Student: A phenylalanine on a helix stands out among the mostly polar residues of this site. The target is a LysR family transcriptional regulator from Pseudomonadota, possibly just one domain: MDINLNDIAMYVEVVRRKSFTRASKALGIPLSTLSRRITELERAIGTRLLNRTTRRLDLTSGGSFYYQRCRRLVEKLNVAHEGIAEVREKSR

The starting nanobody, numbered sequentially, is: QVQLQESGGGLVQAGGSLRLSCVASGRISSNSYSVWFRQAPGKERKFVAAIGPRVTEYAESVKGRFTISRDNAKNTVHLQMNSLKPEDTAVYYCHSDFDGSYRSYWGKGTQVTVSS

Backbone model:
């Protein structure tokens, strides 16, 4: 099963903001969609990342590990994207 | 029931070393993730180090000074802390899904105090 890179970015945003609701608003993605995509990411990697309690967002041990590794990579991808956008300037 | 028990904390002079242990109540799965966190008084809990099936990860503030390791035969995760600084003073917590289940467990913590 292939890993969807957008799902990783969604996970990182949820953890950074400590809130599904805030991440949903920041990403412009419906809350139910965001929750479903993270569940699919968990299935794809074979481990749970989050305990979805009613009071707060809690990371599993795997979730903490995955966040620490992925947050830097997501930032590098964002930087690469920005670099491409900057190159689009008119050459004439 | 206690699932994870930390030990090895104490008072140490700056520049010294401590080795923390986190003993699991059962066998540690080769596919598990174990994480050390620390929390200073009045501050949020912060990531320190993690060990997964194939790789380790460290907070920048501890790279080169701390080493996480796992002894599955003894059901133990270790954190070797060298070149300790007063800024390392905190309660250190173990967090692990050691049994390979979908549940992660927390230890009660062990106090590390580094004096100048």
């Amino acid at each position: 099963m292939d890993i969807n890179l957008n799902d990783i970015a969604m996970y990182v945003e949820v953890v950074r903001r400590k809130s599904f609701t805030r991440a949903s608003k920041a990403l412009g993605i419906p809350l139910s969609t965001l929750s479903r995509r993270i569940t699919e990411l968990e299935r794809a990697i074979g481990t749970r990342l989050l305990n979805r309690t009613t009071r707060r967002l809690d990371l599993t041990s795997g979730g903490s590990f995955y966040y620490q590794r992925c947050r830097r990579l997501v930032e590098k991808l964002n930087v690469a994207h920005e670099g491409i956008a900057e190159v689009r300037e008119k050459s004439r | 029931q206690v699932q994870l028990q930390e030990s090895g904390g104490g008072l140490v002079q700056a520049g010294g070393s401590l080795r923390l242990s986190c003993v699991a109540s059962g066998r540690i799965s080769s596919n598990s993730y174990s994480v050390w966190f620390r929390q200073a008084p009045g501050k949020e809990r912060k990531f320190v180090a993690a060990i997964g099936p194939r790789v380790t990860e460290y907070a920048e503030s501890v790279k080169g000074r701390f080493t996480i390791s796992r002894d599955n035969a003894k059901n133990t995760v270790h954190l070797q802390m060298n070149s300790l600084k007063p800024e390392d003073t905190a309660v250190y917590y173990c967090h692990s899904d050691f049994d390979g289940s979908y549940r992660s467990y927390w230890g009660k913590g062990t106090q590390v105090t580094v004096s100048s």

Tutor: That ring is the target's Phe65, with Ser61 a turn away on one side and Arg69 on the other. Every structure and binding effect here is computed, not measured.

Student: Does the G52W, S96H mutant improve binding?

Tutor: No, a large predicted regression. The binder's Gly52 in CDR2 grazes Phe65, and its Ser96 in CDR3 grazes Ser61. The mutant has no reliable pose; either larger side chain might be crowding its surroundings.

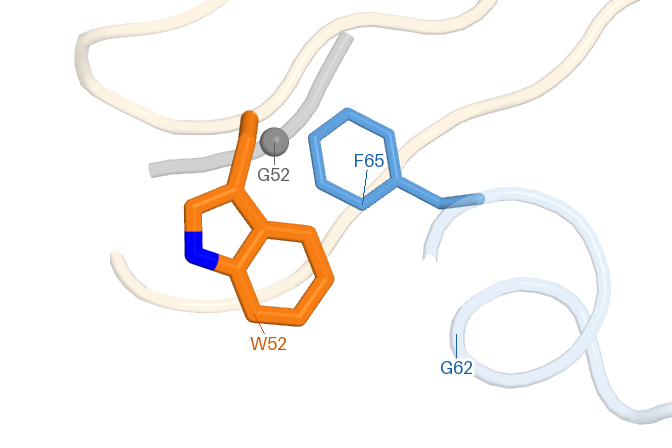
G52W laid onto the earlier pose near Gly62 and Phe65, with the old side chain gray, the new orange and target residues blue. Here and below, any dashes link polar atoms that lie close in one sampled model; only those that persist from model to model count as bonds in the text.

Student: Suppose I introduce D97E and S104K. What happens?

Tutor: Predicted binding falls sharply. Both original CDR3 residues hydrogen-bond to the target's Ser61, and Ser104 also lies against Thr60. No dependable pose remains. Longer side chains may overshoot these partners, though I cannot separate the replacements.

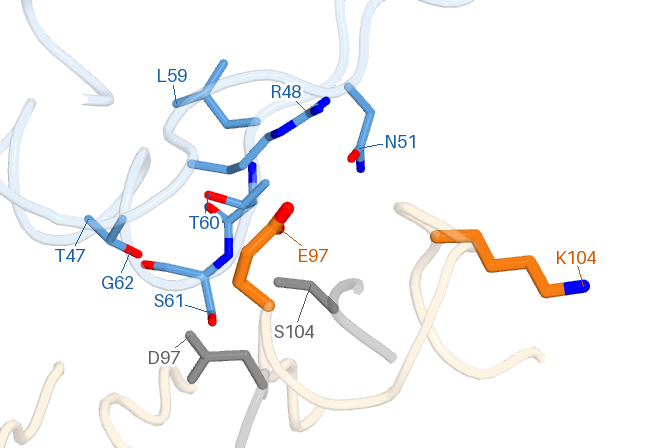
D97E and S104K on the earlier pose, with target residues including Thr60, Ser61 and Gly62.

Student: Do A50V and I51F favour binding?

Tutor: They strongly disfavour it in the prediction, leaving the placement uncertain. In CDR2, Ala50 rests on the target's Phe65, while Ile51 makes no steady contact. Added bulk at either could disturb the fit.

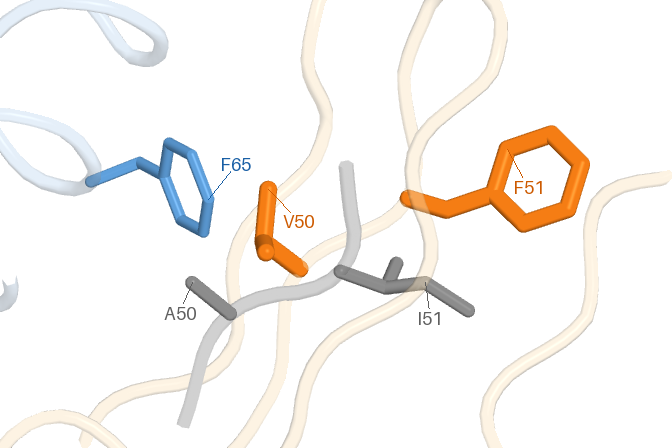
A50V and I51F beside the target's Phe65.

Student: What is the net effect of V55K?

Tutor: A predicted gain, making this the incumbent. Val55 in CDR2 leans on the target's Phe65; lysine lies along Arg69 instead. Its long hydrocarbon stem may pack well enough to offset bringing two positive charges together.

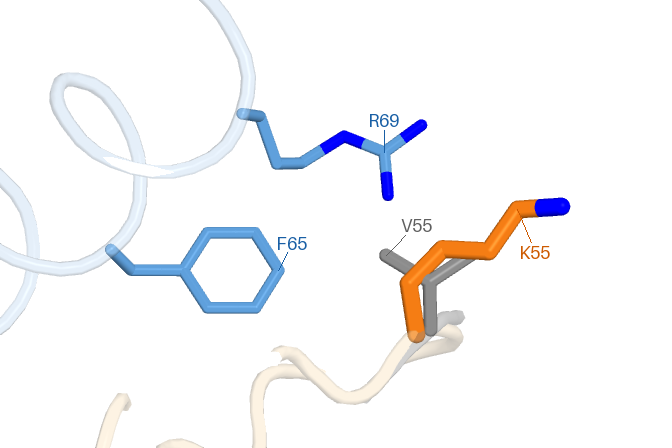
V55K with the target's Phe65 and Arg69.

Student: Do A50P and E57P weaken the binder?

Tutor: Yes, it is predicted to be much weaker, with no convincing pose. Both original CDR2 residues touch the target's Phe65, and Glu57 also meets Gln68 and forms a salt bridge with Arg69. The prolines remove that charge and may distort the backbone.

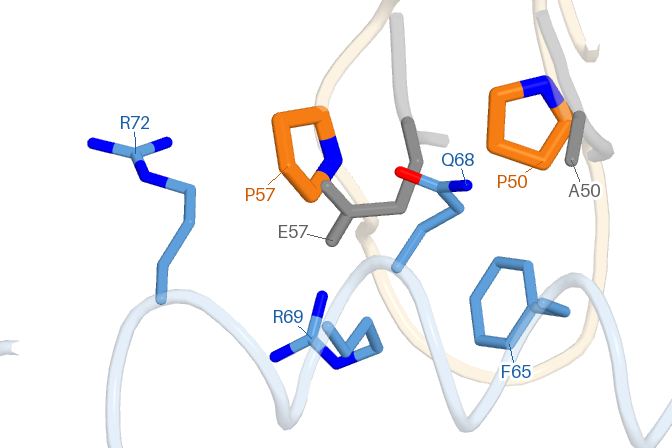
E57P and A50P on the earlier pose, near Phe65, Gln68, Arg69 and Arg72.

Student: Is Y102R an improvement?

Tutor: Predicted binding is neither better nor worse, so Tyr102 stays. This CDR3 tyrosine lies against the target's Arg48. Arginine keeps that contact and adds a hydrogen bond involving the backbone, without evident benefit.

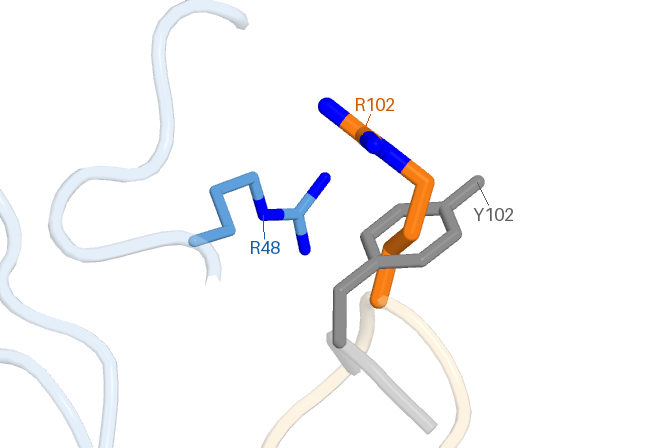
Y102R beside the target's Arg48.

Student: What happens if I introduce S101G?

Tutor: Predicted binding increases, and this becomes the incumbent. Ser101 in CDR3 has no steady contact, whereas glycine brushes the target's Thr47, Arg48 and Thr60. The binder's His95 gains hydrogen bonds to Ser61 and its Asp97 settles against Thr60, while Tyr33, Asp97 and Ser104 lose backbone-mediated bonds to Ser61. Glycine's flexibility may let the loop reseat.

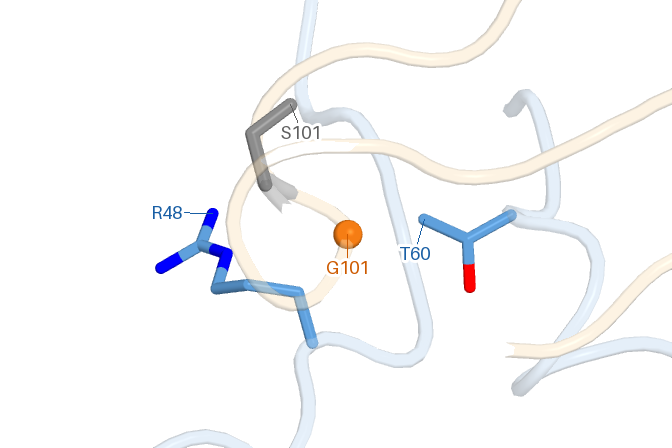
S101G near Arg48 and Thr60, with the old binder laid onto the new pose.

Student: Does S96E favour or disfavour binding?

Tutor: It heavily disfavours predicted binding, and no trustworthy pose emerges. Ser96 only skims the target's Ser61, but sits between the hydrogen-bonding His95 and Asp97. A larger residue might unsettle them, as histidine may have done earlier.

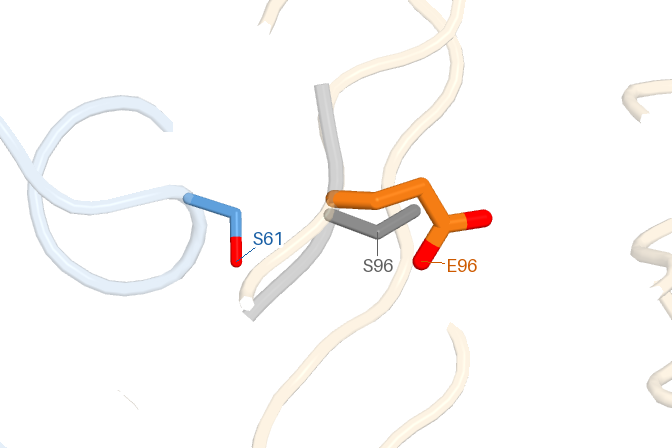
S96E near the target's Ser61.

Student: What is the net effect of G52Y?

Tutor: A large predicted loss. Glycine's light touch on the target's Phe65 gives way to an unresolved pose. As with tryptophan, I suspect a ring lacks room here, or the loop needs glycine's freedom.

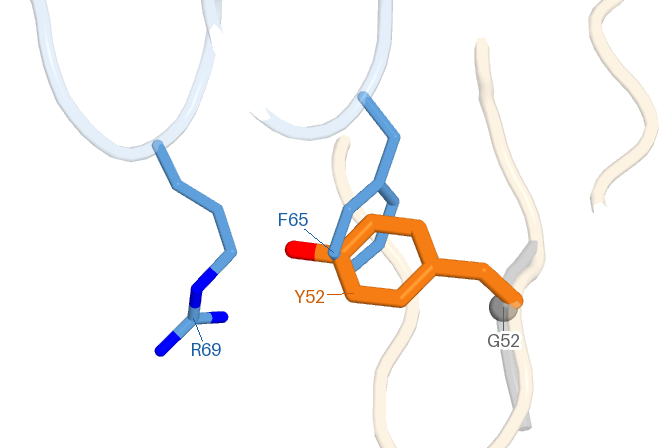
G52Y on the earlier pose, near Phe65 and Arg69.

Student: Does I51Y make binding weaker?

Tutor: Yes, far weaker in the model. Ile51 just reaches the target's Phe65; tyrosine makes no steady contact, and the binder shifts. Its Lys55 leaves Phe65, framework Phe37 and Phe47 meet Ser64 and Phe65 respectively, and its Glu44 swaps a salt bridge with Lys18 for one with Arg71. The effect seems indirect, perhaps through repacking beneath CDR2.

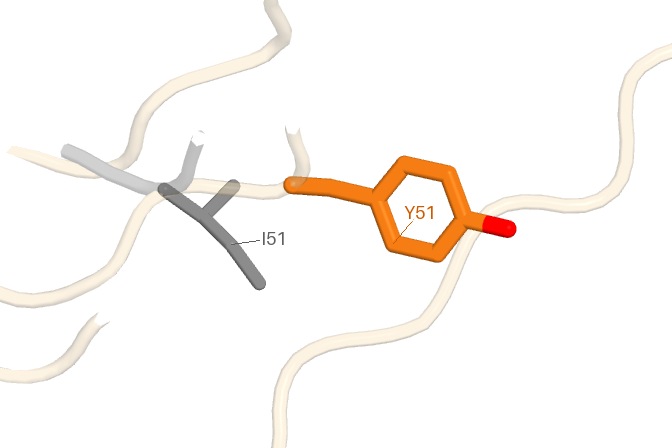
I51Y, with no target residue close enough to draw.

Student: Do E57Q and D97Q improve binding?

Tutor: No, a severe predicted regression, without a credible pose. Glu57 pairs with the target's Arg69, while Asp97 hydrogen-bonds to Ser61 and the Gly62 backbone. Glutamine lacks the negative charge that suits arginine and backbone NH groups, but either replacement could be responsible.

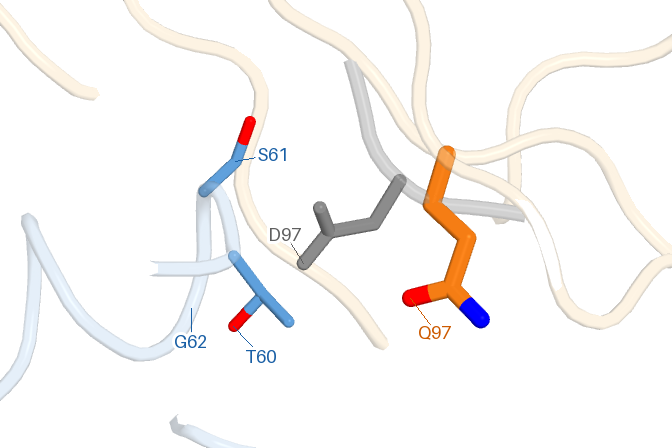
D97Q on the earlier pose, near Thr60, Ser61 and Gly62.

Student: And if I introduce Y33S?

Tutor: Predicted binding drops steeply. Tyr33 in CDR1 spans the target's Thr47, Ser61, Gly62 and Phe65; serine reaches only Ser61. The ring probably supplies coverage that a small side chain cannot.

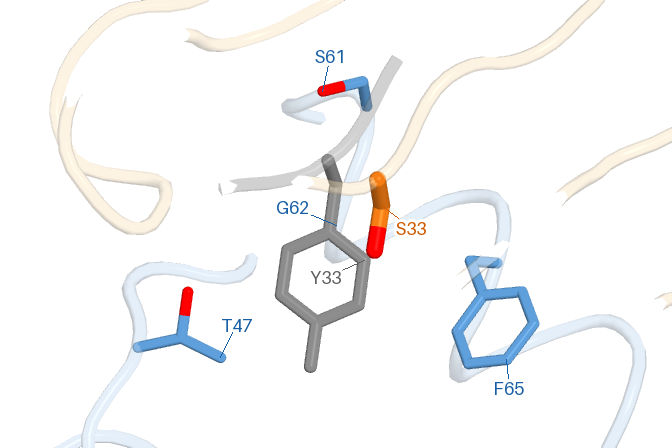
Y33S with the target's Thr47, Ser61, Gly62 and Phe65.

Student: Do G52N and D97G favour binding?

Tutor: They are computed to disfavour it greatly, and the pose is unclear. Asparagine adds bulk by the target's Phe65, and glycine removes the carboxylate facing Ser61 and Gly62. Either might suffice.

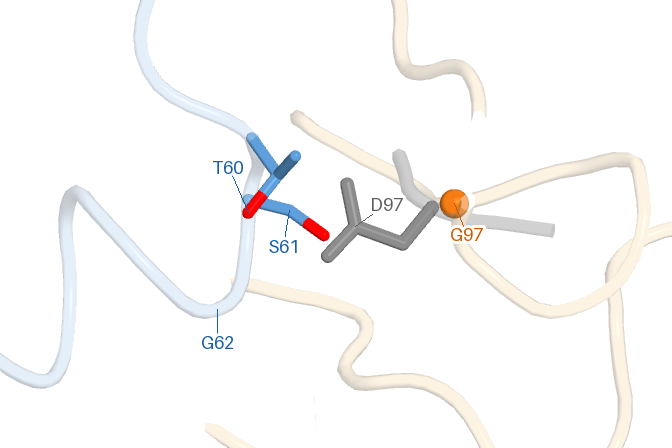
D97G near the target's Thr60, Ser61 and Gly62.

Student: What is the net effect of T56S with G101I?

Tutor: A heavy predicted loss, with no settled pose. Thr56 in CDR2 skims the target's Phe65 and Arg69, and Gly101 skims Thr47, Arg48 and Thr60. Isoleucine could obstruct that approach, though the serine may contribute.

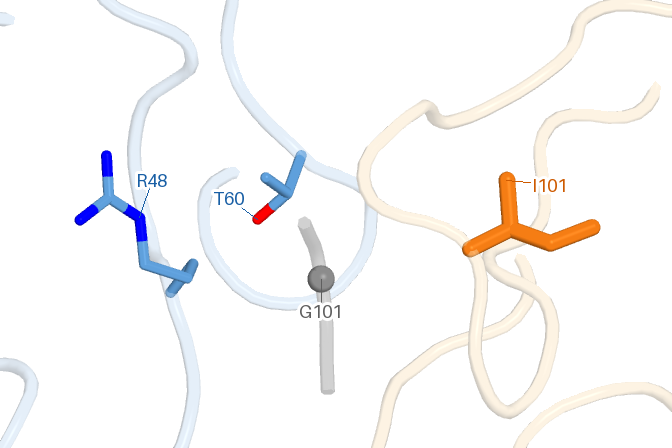
G101I on the earlier pose, near Arg48 and Thr60.

Student: Do Y33F and S104T weaken the binder?

Tutor: No, it is predicted to be stronger, and becomes the incumbent. Phe33 keeps the ring against the target's Ser61, Gly62 and Phe65, giving up Thr47. Thr104 packs against Thr60, which serine by now only brushes, and the like-charge approach of the binder's Lys55 to Arg69 disappears. The added methyl or the lost hydroxyl could help; neither is tested alone.

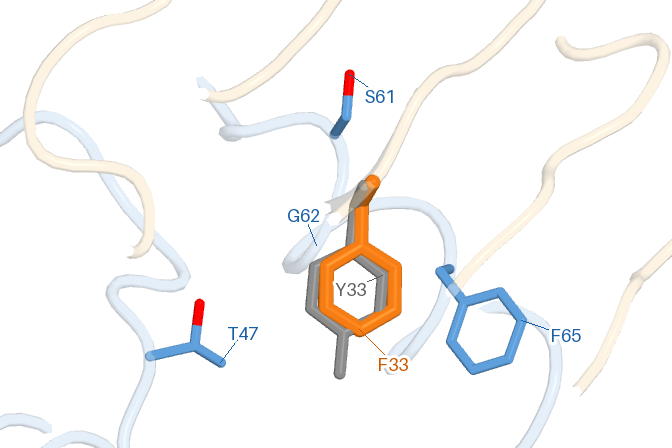
Y33F with the target's Thr47, Ser61, Gly62 and Phe65.

Student: Is S32H an improvement?

Tutor: Predicted binding is about the same, so Ser32 stays. Neither side chain at this CDR1 position steadily contacts the target. Elsewhere, the binder's Phe33 reaches Thr47, its Glu60 pairs with Arg72 and its Ser96 gains a backbone hydrogen bond with Ser61, to no net effect.

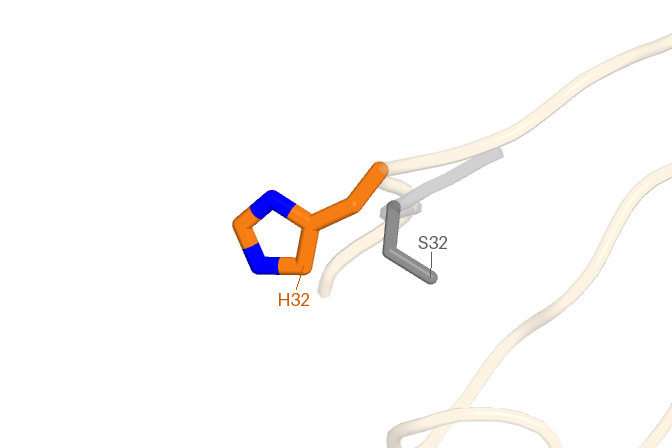
S32H, with no target residue close enough to draw.

Student: Which design is best overall?

Tutor: The one carrying Y33F, V55K, S101G and S104T, predicted to bind far better than the start, with a confidently modelled interface: QVQLQESGGGLVQAGGSLRLSCVASGRISSNSFSVWFRQAPGKERKFVAAIGPRKTEYAESVKGRFTISRDNAKNTVHLQMNSLKPEDTAVYYCHSDFDGGYRTYWGKGTQVTVSS

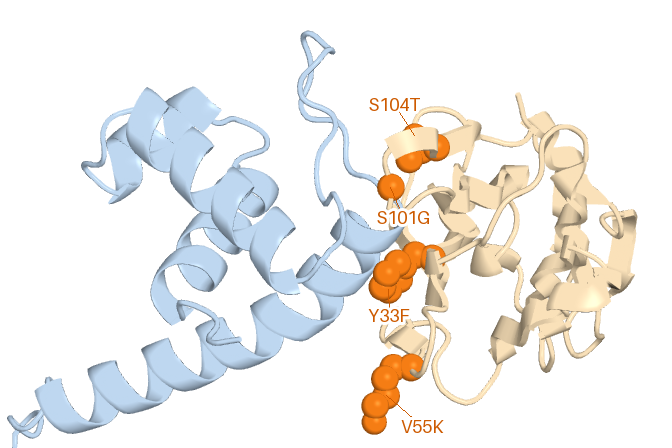
The final complex, target pale blue and binder pale orange, with side chains changed from the start as orange spheres.

Student: What does this target want from a binder?

Tutor: The predictions favour an aromatic ring at binder position 33 across the target's Ser61, Gly62 and Phe65, with small Ala50 and long Lys55 also against Phe65. They favour His95 and Asp97 hydrogen-bonding around Ser61, with Thr104 against Thr60. Acidic Glu57 meets the target's Arg69 and Arg72, and framework Glu44 meets Lys18. Glycine suits binder position 101, beside Gly100, which hydrogen-bonds to the target's Thr47 and Arg48.

They disfavour shrinking position 33 to serine, putting rings at 51 or 52, and placing glutamate at 96. Replacing Ala50, Glu57 or Asp97 also looks risky, although that evidence comes only from paired replacements.